Target, a DUF4398 domain-containing protein from Halioglobus: MKTLLSIPLFIAATHVSAACYSERPSEAPVLADGSVASKAEMLKSQEAVNDYVAKIRTFLDCNKSRLDDLEHNFYVNEAYSVAGAYNAELQEYRTRDVVAGR

Starting antibody Fv, with heavy (HC) and light (LC) chains each numbered sequentially: VH: QVQLVQSGAEVKKPGASVKVSCKASGYTFTDYNLHWVRQAPGQGLEWMGTIDPKDGETNYAQKFQGRVSMTRDTSTSTVYMELSSLRYEDTAVYYCARLLMPYNPRPLDDEDSDKDYWGQGTLVTVSS VL: QSVLTQPASVSGSPGQSITISCTGTSSDVGEYQYVSWYQQHPGKAPKLMIYEVSKRASGVSSRFSGSKSGNTASLTISGLQAEDEADYYCFSGTLSGIYVFGGGTKLTVL

Predicted structure:
């Protein structure tokens, strides 16, 4: 009854305290050119953009109390801009075969 | 073509739970989140939450935290919304929807990027 | 908890222009950078009219336009017609995946 080795509650508490700290996103991914990219290259670009947006989301969620409005808005705009840029390349990818089939 | 087909109308007593289903077809189920939106008679639209069918991750409006549970079954391409501890004010039409979202890159099988898809709605009536 | 505030009703005569406002209650204007607008006729599911502040959805008349200044988005309907009589909702959200509809505006065409 005097052993300090009854540790399961402390392990659980440590597990619950998981850090909400994340790296500052540094660079947007380089996107495939929809006019020439293969399907596999387009899928890789989609995945890279998803990962980048998720990294921004995690960073903003973890640091919301420490960011001023300008820095917060910068990353929100980055997420929109990168997703929008990919969606533009995707549109080009989808329409290129119609032109080529001329 | 994309379709979202919901389960039929329900009548429930206060304190009960309701589970509404939404079967998706015509697209890759795991590529898009599905949202639940309700509308009480004569009232506005109310966003309840969303589920990512790839991993089952959910986000709920604060008003429904603790009472709503959203799940999915990838083998049947179906999402579920369960609302517990029902009250009279929960009487509403409940919609599932695939909403156009500005933060996400669109999947390769997405048609033109300016479309939403809404289920037909499920009337849930809470009465004695 | 985020709230988008709209006037309860607006009205106009055929041929006029009207504007419906949508104002966020958050002091963080970045949270509402992109706004969508929905039209709903009685008994029908909502129809997407405007997305990403000012882009018209496919098949939507050029009479509908969207804009944003500061924490307020606006839907403008020019050349008002009887079929424009409906409820209108703004919709927005955060990058963290929490979304909200405005309270809705009933447009009456007199």
């Amino acid at each position: 009854m005097k052993t300090l080795l009854s540790i399961p509650l402390f392990i659980a508490a440590t597990h619950v305290s998981a850090a909400c700290y994340s790296e500052r996103p540094s660079e947007a991914p380089v996107l495939a050119d929809g006019s020439v990219a293969s399907k596999a290259e387009m899928l890789k670009s989609q995945e890279a953009v998803n990962d980048y947006v998720a990294k921004i989301r995690t960073f903003l969620d973890c640091n919301k109390s420490r960011l001023d409005d300008l820095e917060h808005n910068f990353y929100v705009n980055e997420a929109y801009s990168v997703a929008g840029a990919y969606n533009a390349e995707l549109q080009e990818y989808r329409t290129r075969d119609v032109v080529a089939g001329r | 073509q994309v379709q979202l087909v919901q389960s039929g109308a329900e009548v429930k007593k206060p304190g009960a739970s309701v589970k509404v289903s939404c079967k998706a077809s015509g697209y890759t189920f795991t590529d898009y989140n599905l949202h639940w939106v309700r509308q009480a008679p004569g009232q506005g639209l109310e966003w309840m939450g969303t589920i990512d069918p790839k991993d089952g991750e959910t986000n709920y409006a604060q008003k429904f935290q603790g009472r709503v549970s959203m799940t999915r079954d990838t083998s049947t391409s179906t999402v579920y919304m369960e609302l517990s501890s029902l009250r009279y004010e929960d009487t509403a039409v409940y919609y599932c929807a695939r909403l156009l979202m500005p933060y996400n890159p669109r999947p390769l099988d997405d048609e033109d990027s300016d479309k939403d898809y809404w289920g037909q709605g499920t009337l849930v009536t809470v009465s004695s | 908890q985020s709230v988008l505030t709209q006037p309860a009703s607006v009205s106009g005569s055929p041929g006029q222009s009207i504007t419906i406002s949508c104002t966020g209650t958050s002091s963080d204007v970045g949270e509402y950078q992109y706004v969508s607008w929905y039209q709903q006729h009685p008994g029908k599911a909502p129809k997407l009219m405007i997305y990403e502040v000012s882009k018209r959805a496919s098949g939507v008349s050029s009479r509908f336009s969207g804009s944003k200044s500061g924490n307020t988005a606006s839907l403008t309907i020019s050349g008002l017609q009887a079929e424009d009589e409906a409820d209108y909702y703004c919709f927005s959200g955060t990058l963290s995946g929490i979304y909200v509809f405005g309270g809705g505006t009933k447009l009456t065409v007199l």

All structures and effects on binding described here were predicted by computation, not measured.

## Round 1

Mutating HC P102->F in CDR-H3 and LC L95->K in CDR-L3 gave a poorer predicted binder than the starting design, which remained the template. The proline had rested on target Y80, and the leucine on target R57 and A79. The variant could not be placed reliably, but lysine may have been repelled by R57.

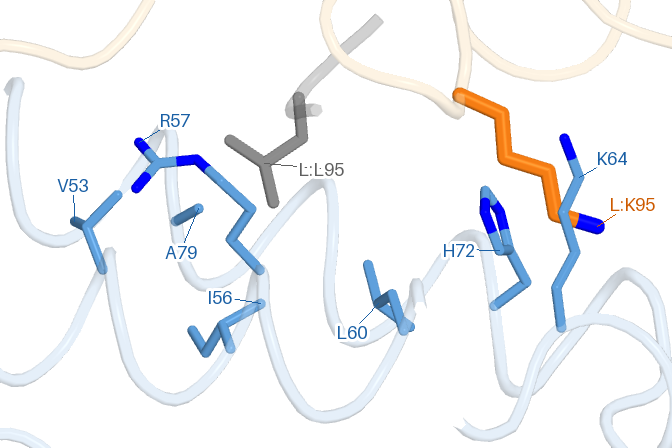
LC L95->K overlaid on the template pose near target R57 and A79, with the old side chain gray, the new orange and target residues blue. Each close-up shows one of several predicted models, with close polar atoms joined by dashes; the discussion ignores those that don't recur across predictions.

## Round 2

With HC R106->K and HC L108->K, the design became a far poorer predicted binder. The arginine had contacted target N87, while the leucine lay against target K39, M42, L43 and Y93. No dependable pose emerged, though that largely hydrophobic patch, already bordered by a lysine, probably disfavored positive charge.

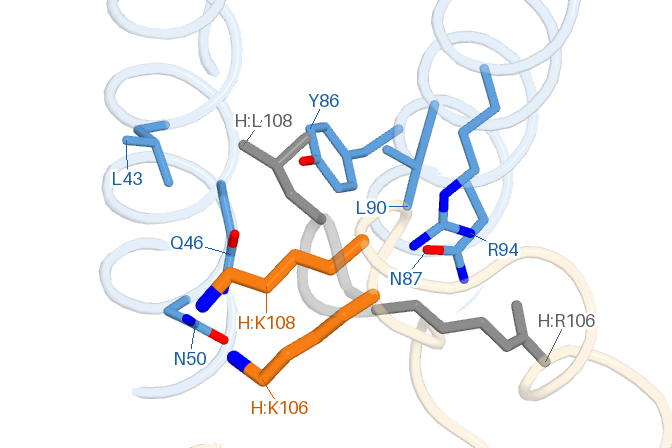
HC L108->K and HC R106->K overlaid on the template pose near target L43, N87 and R94.

## Round 3

HC L108->R with HC D110->Q also produced a much poorer predicted binder, whose placement was uncertain. The pair again put a cation in the leucine's place and removed an acid whose backbone had hydrogen-bonded to target R94. Either change could have been unfavorable near target K39 and R94.

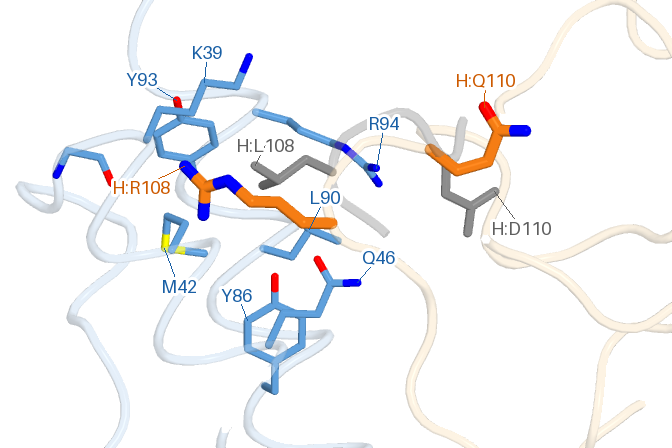
HC L108->R and HC D110->Q overlaid on the template pose near target K39, Y93 and R94.

## Round 4

Combining HC Y103->I, HC P105->Q and HC R106->Q yielded a comparable predicted binder, which was not kept. Isoleucine lost the hydrogen bond to target Y80 but packed against V53, Y80 and A83. HC Q105 only grazed the proline's site (target Q46, V49, N50 and Y86), and the backbone bond at HC 106 moved from target N87 to Q46. New contacts elsewhere may have offset the losses.

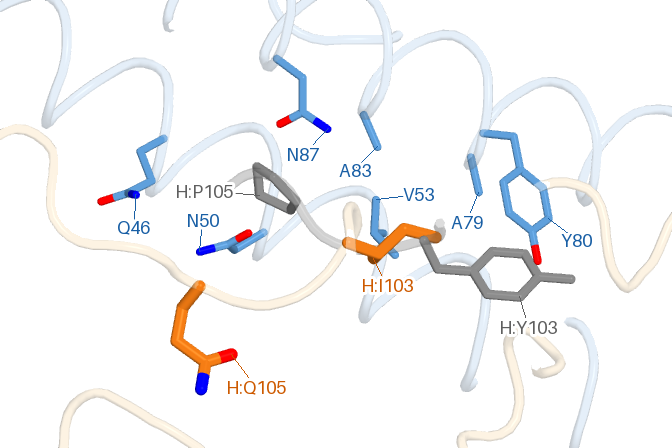
HC Y103->I and HC P105->Q beside target Q46, N50, V53 and Y80.

## Round 5

A poorer predicted binder resulted from HC Y103->R and HC R106->H. The original residues had packed against and hydrogen-bonded to target Y80 and N87, respectively. The new contacts were unresolved, but a charged arginine may have suited the surface around Y80 less well than tyrosine.

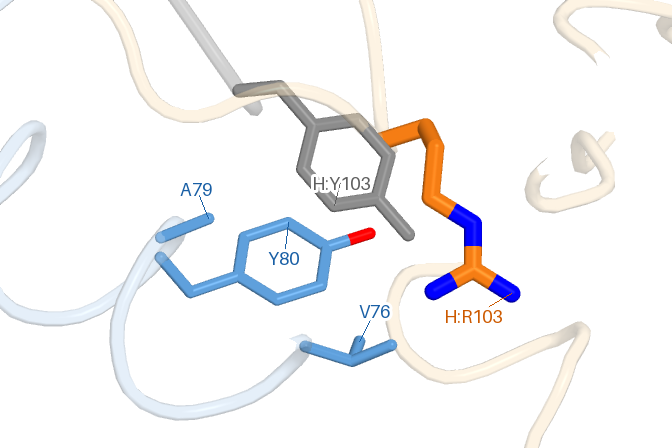
HC Y103->R overlaid on the template pose near target V76, A79 and Y80.

## Round 6

The variant carrying HC P105->N, LC S27->Y and LC S96->D was a far poorer predicted binder, with no reliable pose. LC S27 had made no stable contact, and LC S96 had only brushed target D61. Losing the proline's packing or placing an acid near D61 could each have contributed.

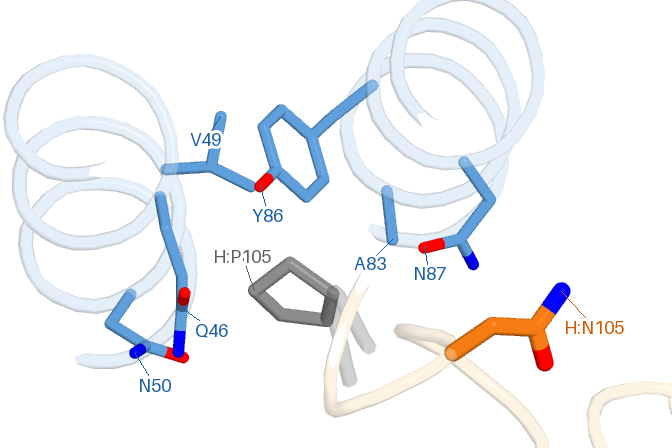
HC P105->N overlaid on the template pose near target Q46, V49, N50 and Y86.

## Round 7

HC Y103->F, HC R106->K and LC Y34->P made neither a better nor a poorer predicted binder and were dropped. Phenylalanine covered target V76, A79 and Y80, and lysine preserved the backbone bond to target N87, which needs no particular side chain. LC P34 lost contact with target Y80, while LC Y32 gained possibly compensating packing against target N73 and N77.

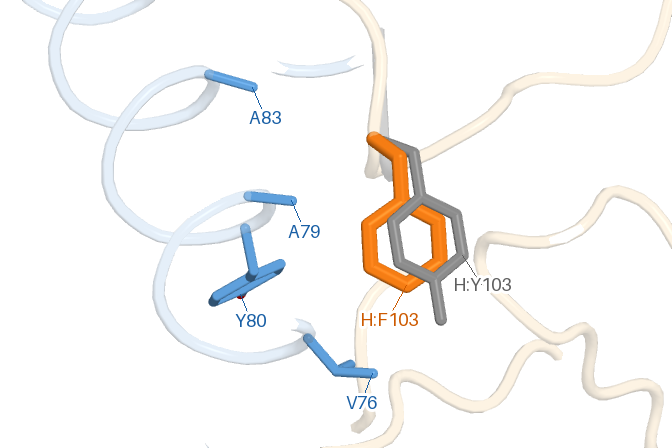
HC Y103->F beside target V76, A79, Y80 and A83.

## Round 8

Introducing HC Y103->G, HC N104->P and HC D112->N gave a similar predicted binder, so the template stayed. Glycine and proline made only glancing contacts in place of hydrogen bonds to target Y80 and N87, and HC 112 remained unengaged. LC L95 gained packing against target Y80, perhaps making up for the missing ring.

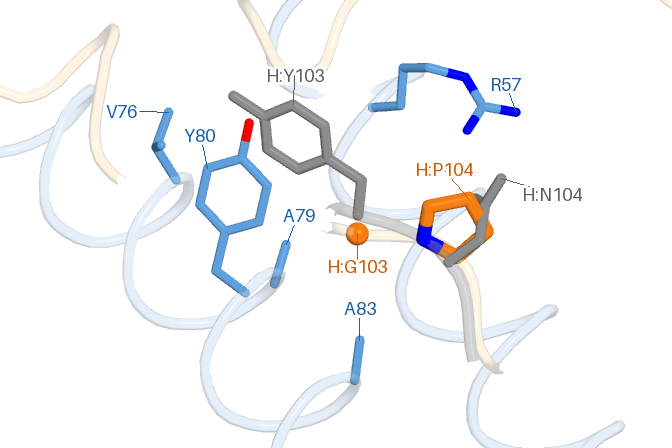
HC Y103->G and HC N104->P beside target A79, Y80 and A83.

## Round 9

HC P105->F and HC R106->S made the design a poorer predicted binder. A bulky ring replaced the proline seated against target V49 and Y86, and a short side chain replaced the arginine lying on target N87. Without a trustworthy pose, the cause remained unclear.

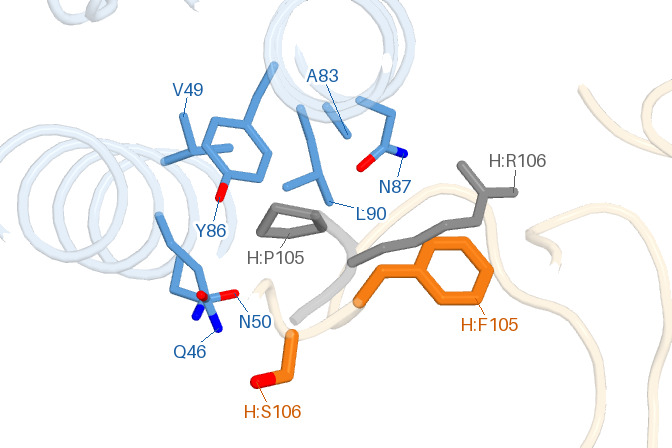
HC P105->F and HC R106->S overlaid on the template pose near target V49, Y86 and N87.

## Round 10

Together, HC L108->I, HC D109->F and HC E111->N gave a poorer predicted binder of uncertain placement. Isoleucine conserved the leucine's hydrophobic character. The aspartate had lacked steady contacts and the glutamate had only skimmed target R94, but removing both may have weakened longer-range attraction to target K39 and R94.

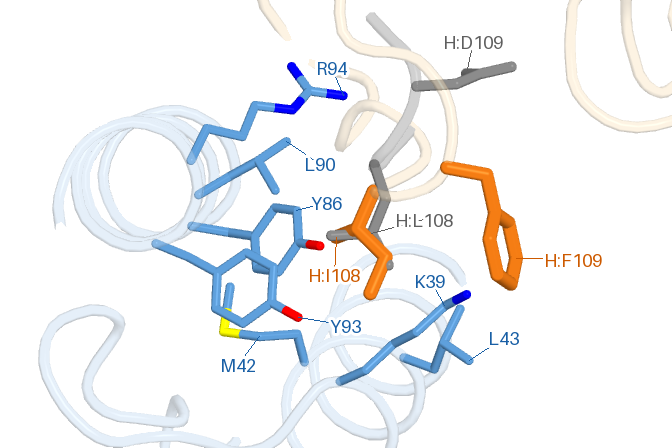
HC L108->I and HC D109->F beside target K39, M42, L43 and Y93.

## Round 11

The pair HC Y103->L and HC P105->F produced a roughly equivalent predicted binder and was not retained. Leucine still packed against target Y80, phenylalanine met target V49, N50 and A83, and the LC G93 backbone gained a bond to target Y80. Phenylalanine was thus tolerated here, suggesting that its effect depended on the accompanying mutation or that HC R106->S caused the loss in round 9.

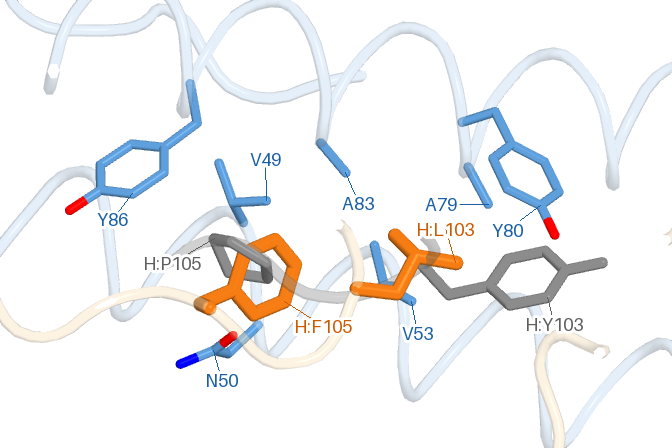
HC P105->F and HC Y103->L beside target V49, N50, Y80 and A83.

## Round 12

HC D110->W plus HC E111->Q led to a much poorer predicted binder that could not be positioned with confidence. Both acids had lain near target R94. As in rounds 3 and 10, lost negative charge was a plausible cause, although tryptophan's bulk may also have interfered.

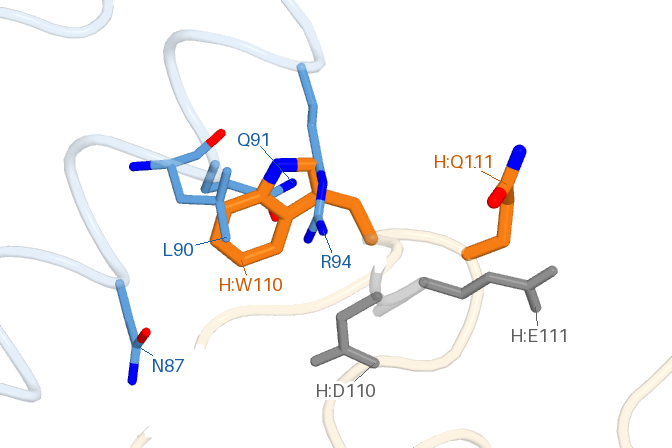
HC D110->W and HC E111->Q overlaid on the template pose near target L90 and R94.

## Round 13

With HC P102->K, HC Y103->W and LC L95->D, the Fv was a far poorer predicted binder. The original residues had packed against target Y80, R57 and A79, and their replacements had no settled pose. This echoed round 1, where HC P102 was also replaced and LC L95 became charged, so lost nonpolar packing might explain both results.

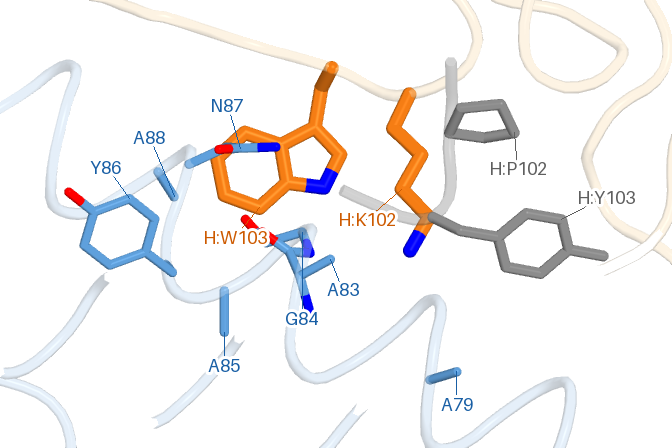
HC Y103->W and HC P102->K overlaid on the template pose near target A79, A83 and N87.

## Round 14

Mutating LC V29->N and LC S96->Q gave a far better predicted binder, which became the template. Where serine had merely brushed target D61, the longer glutamine packed against target R57 and hydrogen-bonded to its backbone. In CDR-L1, asparagine lightly touched target D69, H72 and N73, a polar patch that valine had not engaged. LC L95 also gained packing against target V76. The glutamine made the firmer contacts, but neither mutation was tested alone.

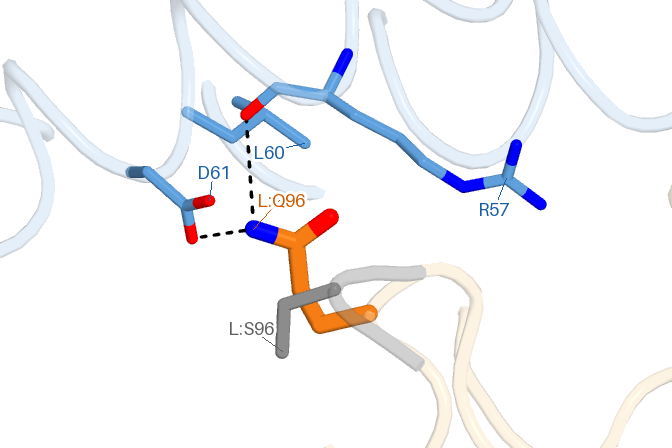
LC S96->Q beside target R57, L60 and D61.

## Round 15

Adding HC L108->I, HC D112->G and LC G97->K produced a better predicted binder, and all three were carried forward. Isoleucine kept the packing against target K39, M42, L43 and Y93, while HC 112 still made no steady contact. Lysine newly packed against target R57 despite their like charges.

HC D110 gained a salt bridge to target R94 and LC E31 packed against target H72, but HC D109 lost its bridge to target K39 and several hydrogen bonds disappeared. These mixed changes did not clearly explain the gain.

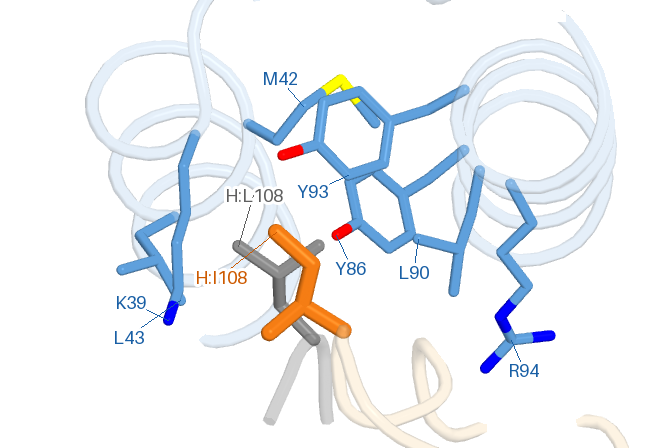
HC L108->I beside target K39, M42, L43 and Y93.

## Round 16

HC N104->S with LC E31->P yielded a poorer predicted binder and was discarded. Serine formed a backbone hydrogen bond to target N87, which asparagine had only grazed in this template. Proline gave up the glutamate's packing against target H72 and scarcely reached N73. The HC D109 bridge to target K39 returned, but the HC D110 bridge to target R94 broke. The losses apparently outweighed the gains.

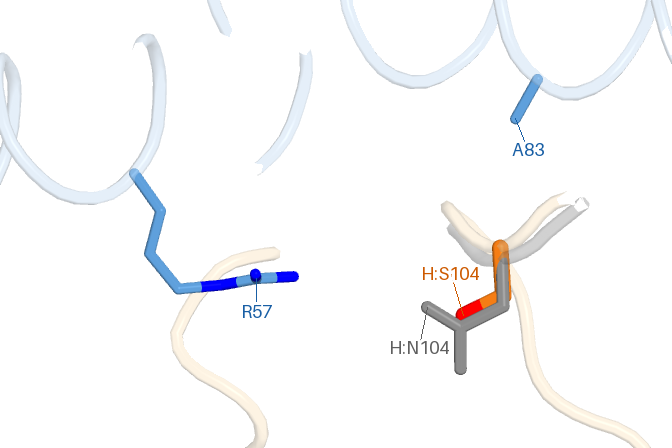
HC N104->S beside target R57 and A83.

## Round 17

Pairing HC N104->S with HC M101->S gave a better predicted binder and a new template. HC S104 again bonded through its backbone to target N87, while HC 101 had no stable contact before or after. HC D109 regained target K39, this time without costing the bridge to target R94. The contrast with round 16 suggested that LC E31->P was harmful, that HC M101->S helped indirectly, or both.

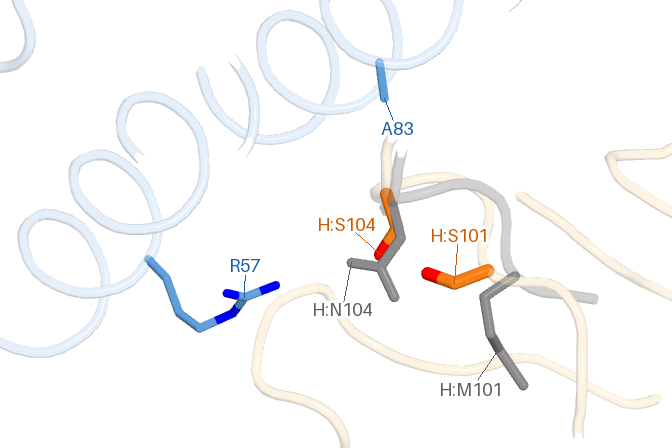
HC N104->S and HC M101->S, with target R57 and A83.

## Round 18

After HC P102->S and HC Y103->F, the design was a poorer predicted binder. Serine only skimmed target Y80, where proline had packed, and phenylalanine kept Y80 but lost target V76 and A79. Hydrogen bonds from HC I108, LC Y34 and LC E52 also vanished. Because phenylalanine had been tolerated in round 7, losing the proline seemed the likelier cause, although the templates differed.

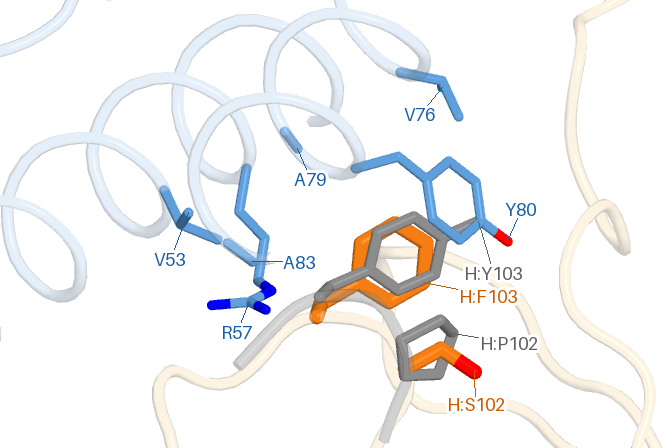
HC Y103->F and HC P102->S beside target V76, A79, Y80 and A83.

## Final design and target preferences

The round 17 design was the best overall and a far better predicted binder than the start. It carried HC M101->S, HC N104->S, HC L108->I, HC D112->G, LC V29->N, LC S96->Q and LC G97->K.

Final sequence: VH: QVQLVQSGAEVKKPGASVKVSCKASGYTFTDYNLHWVRQAPGQGLEWMGTIDPKDGETNYAQKFQGRVSMTRDTSTSTVYMELSSLRYEDTAVYYCARLLSPYSPRPIDDEGSDKDYWGQGTLVTVSS VL: QSVLTQPASVSGSPGQSITISCTGTSSDNGEYQYVSWYQQHPGKAPKLMIYEVSKRASGVSSRFSGSKSGNTASLTISGLQAEDEADYYCFSGTLQKIYVFGGGTKLTVL

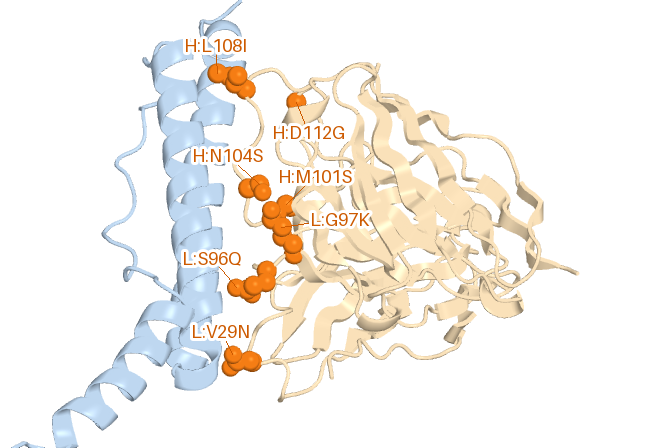
The final complex, with the target pale blue, the binder pale orange and side chains that differ from the start as orange spheres.

The predictions favored nonpolar packing along the target's helices: leucine or isoleucine at HC 108 against target M42, L43 and Y93, HC P105 against target V49 and Y86, and HC P102, HC Y103 and LC L95 around target V76, A79 and Y80. HC 103 and HC 105 accepted several uncharged replacements in some combinations, without gain.

The favored polar features were acids at HC 109 and HC 110 facing target K39 and R94, and backbone bonds from HC 104 and HC 106 to target N87. LC E31, LC Y34 and LC E52 supplied hydrogen bonds to target H72, N77 and Y80, respectively. Neutral amides at LC 29 and LC 96 jointly brought the largest predicted gain, although LC Q96 was not among the final model's steady contacts.

Although they were tested only in combinations, the changes that the predictions argued against were positive charge at HC 108, either charge at LC 95, replacement of HC P102, proline at LC 31 and removal of the acids at HC 109 to 111.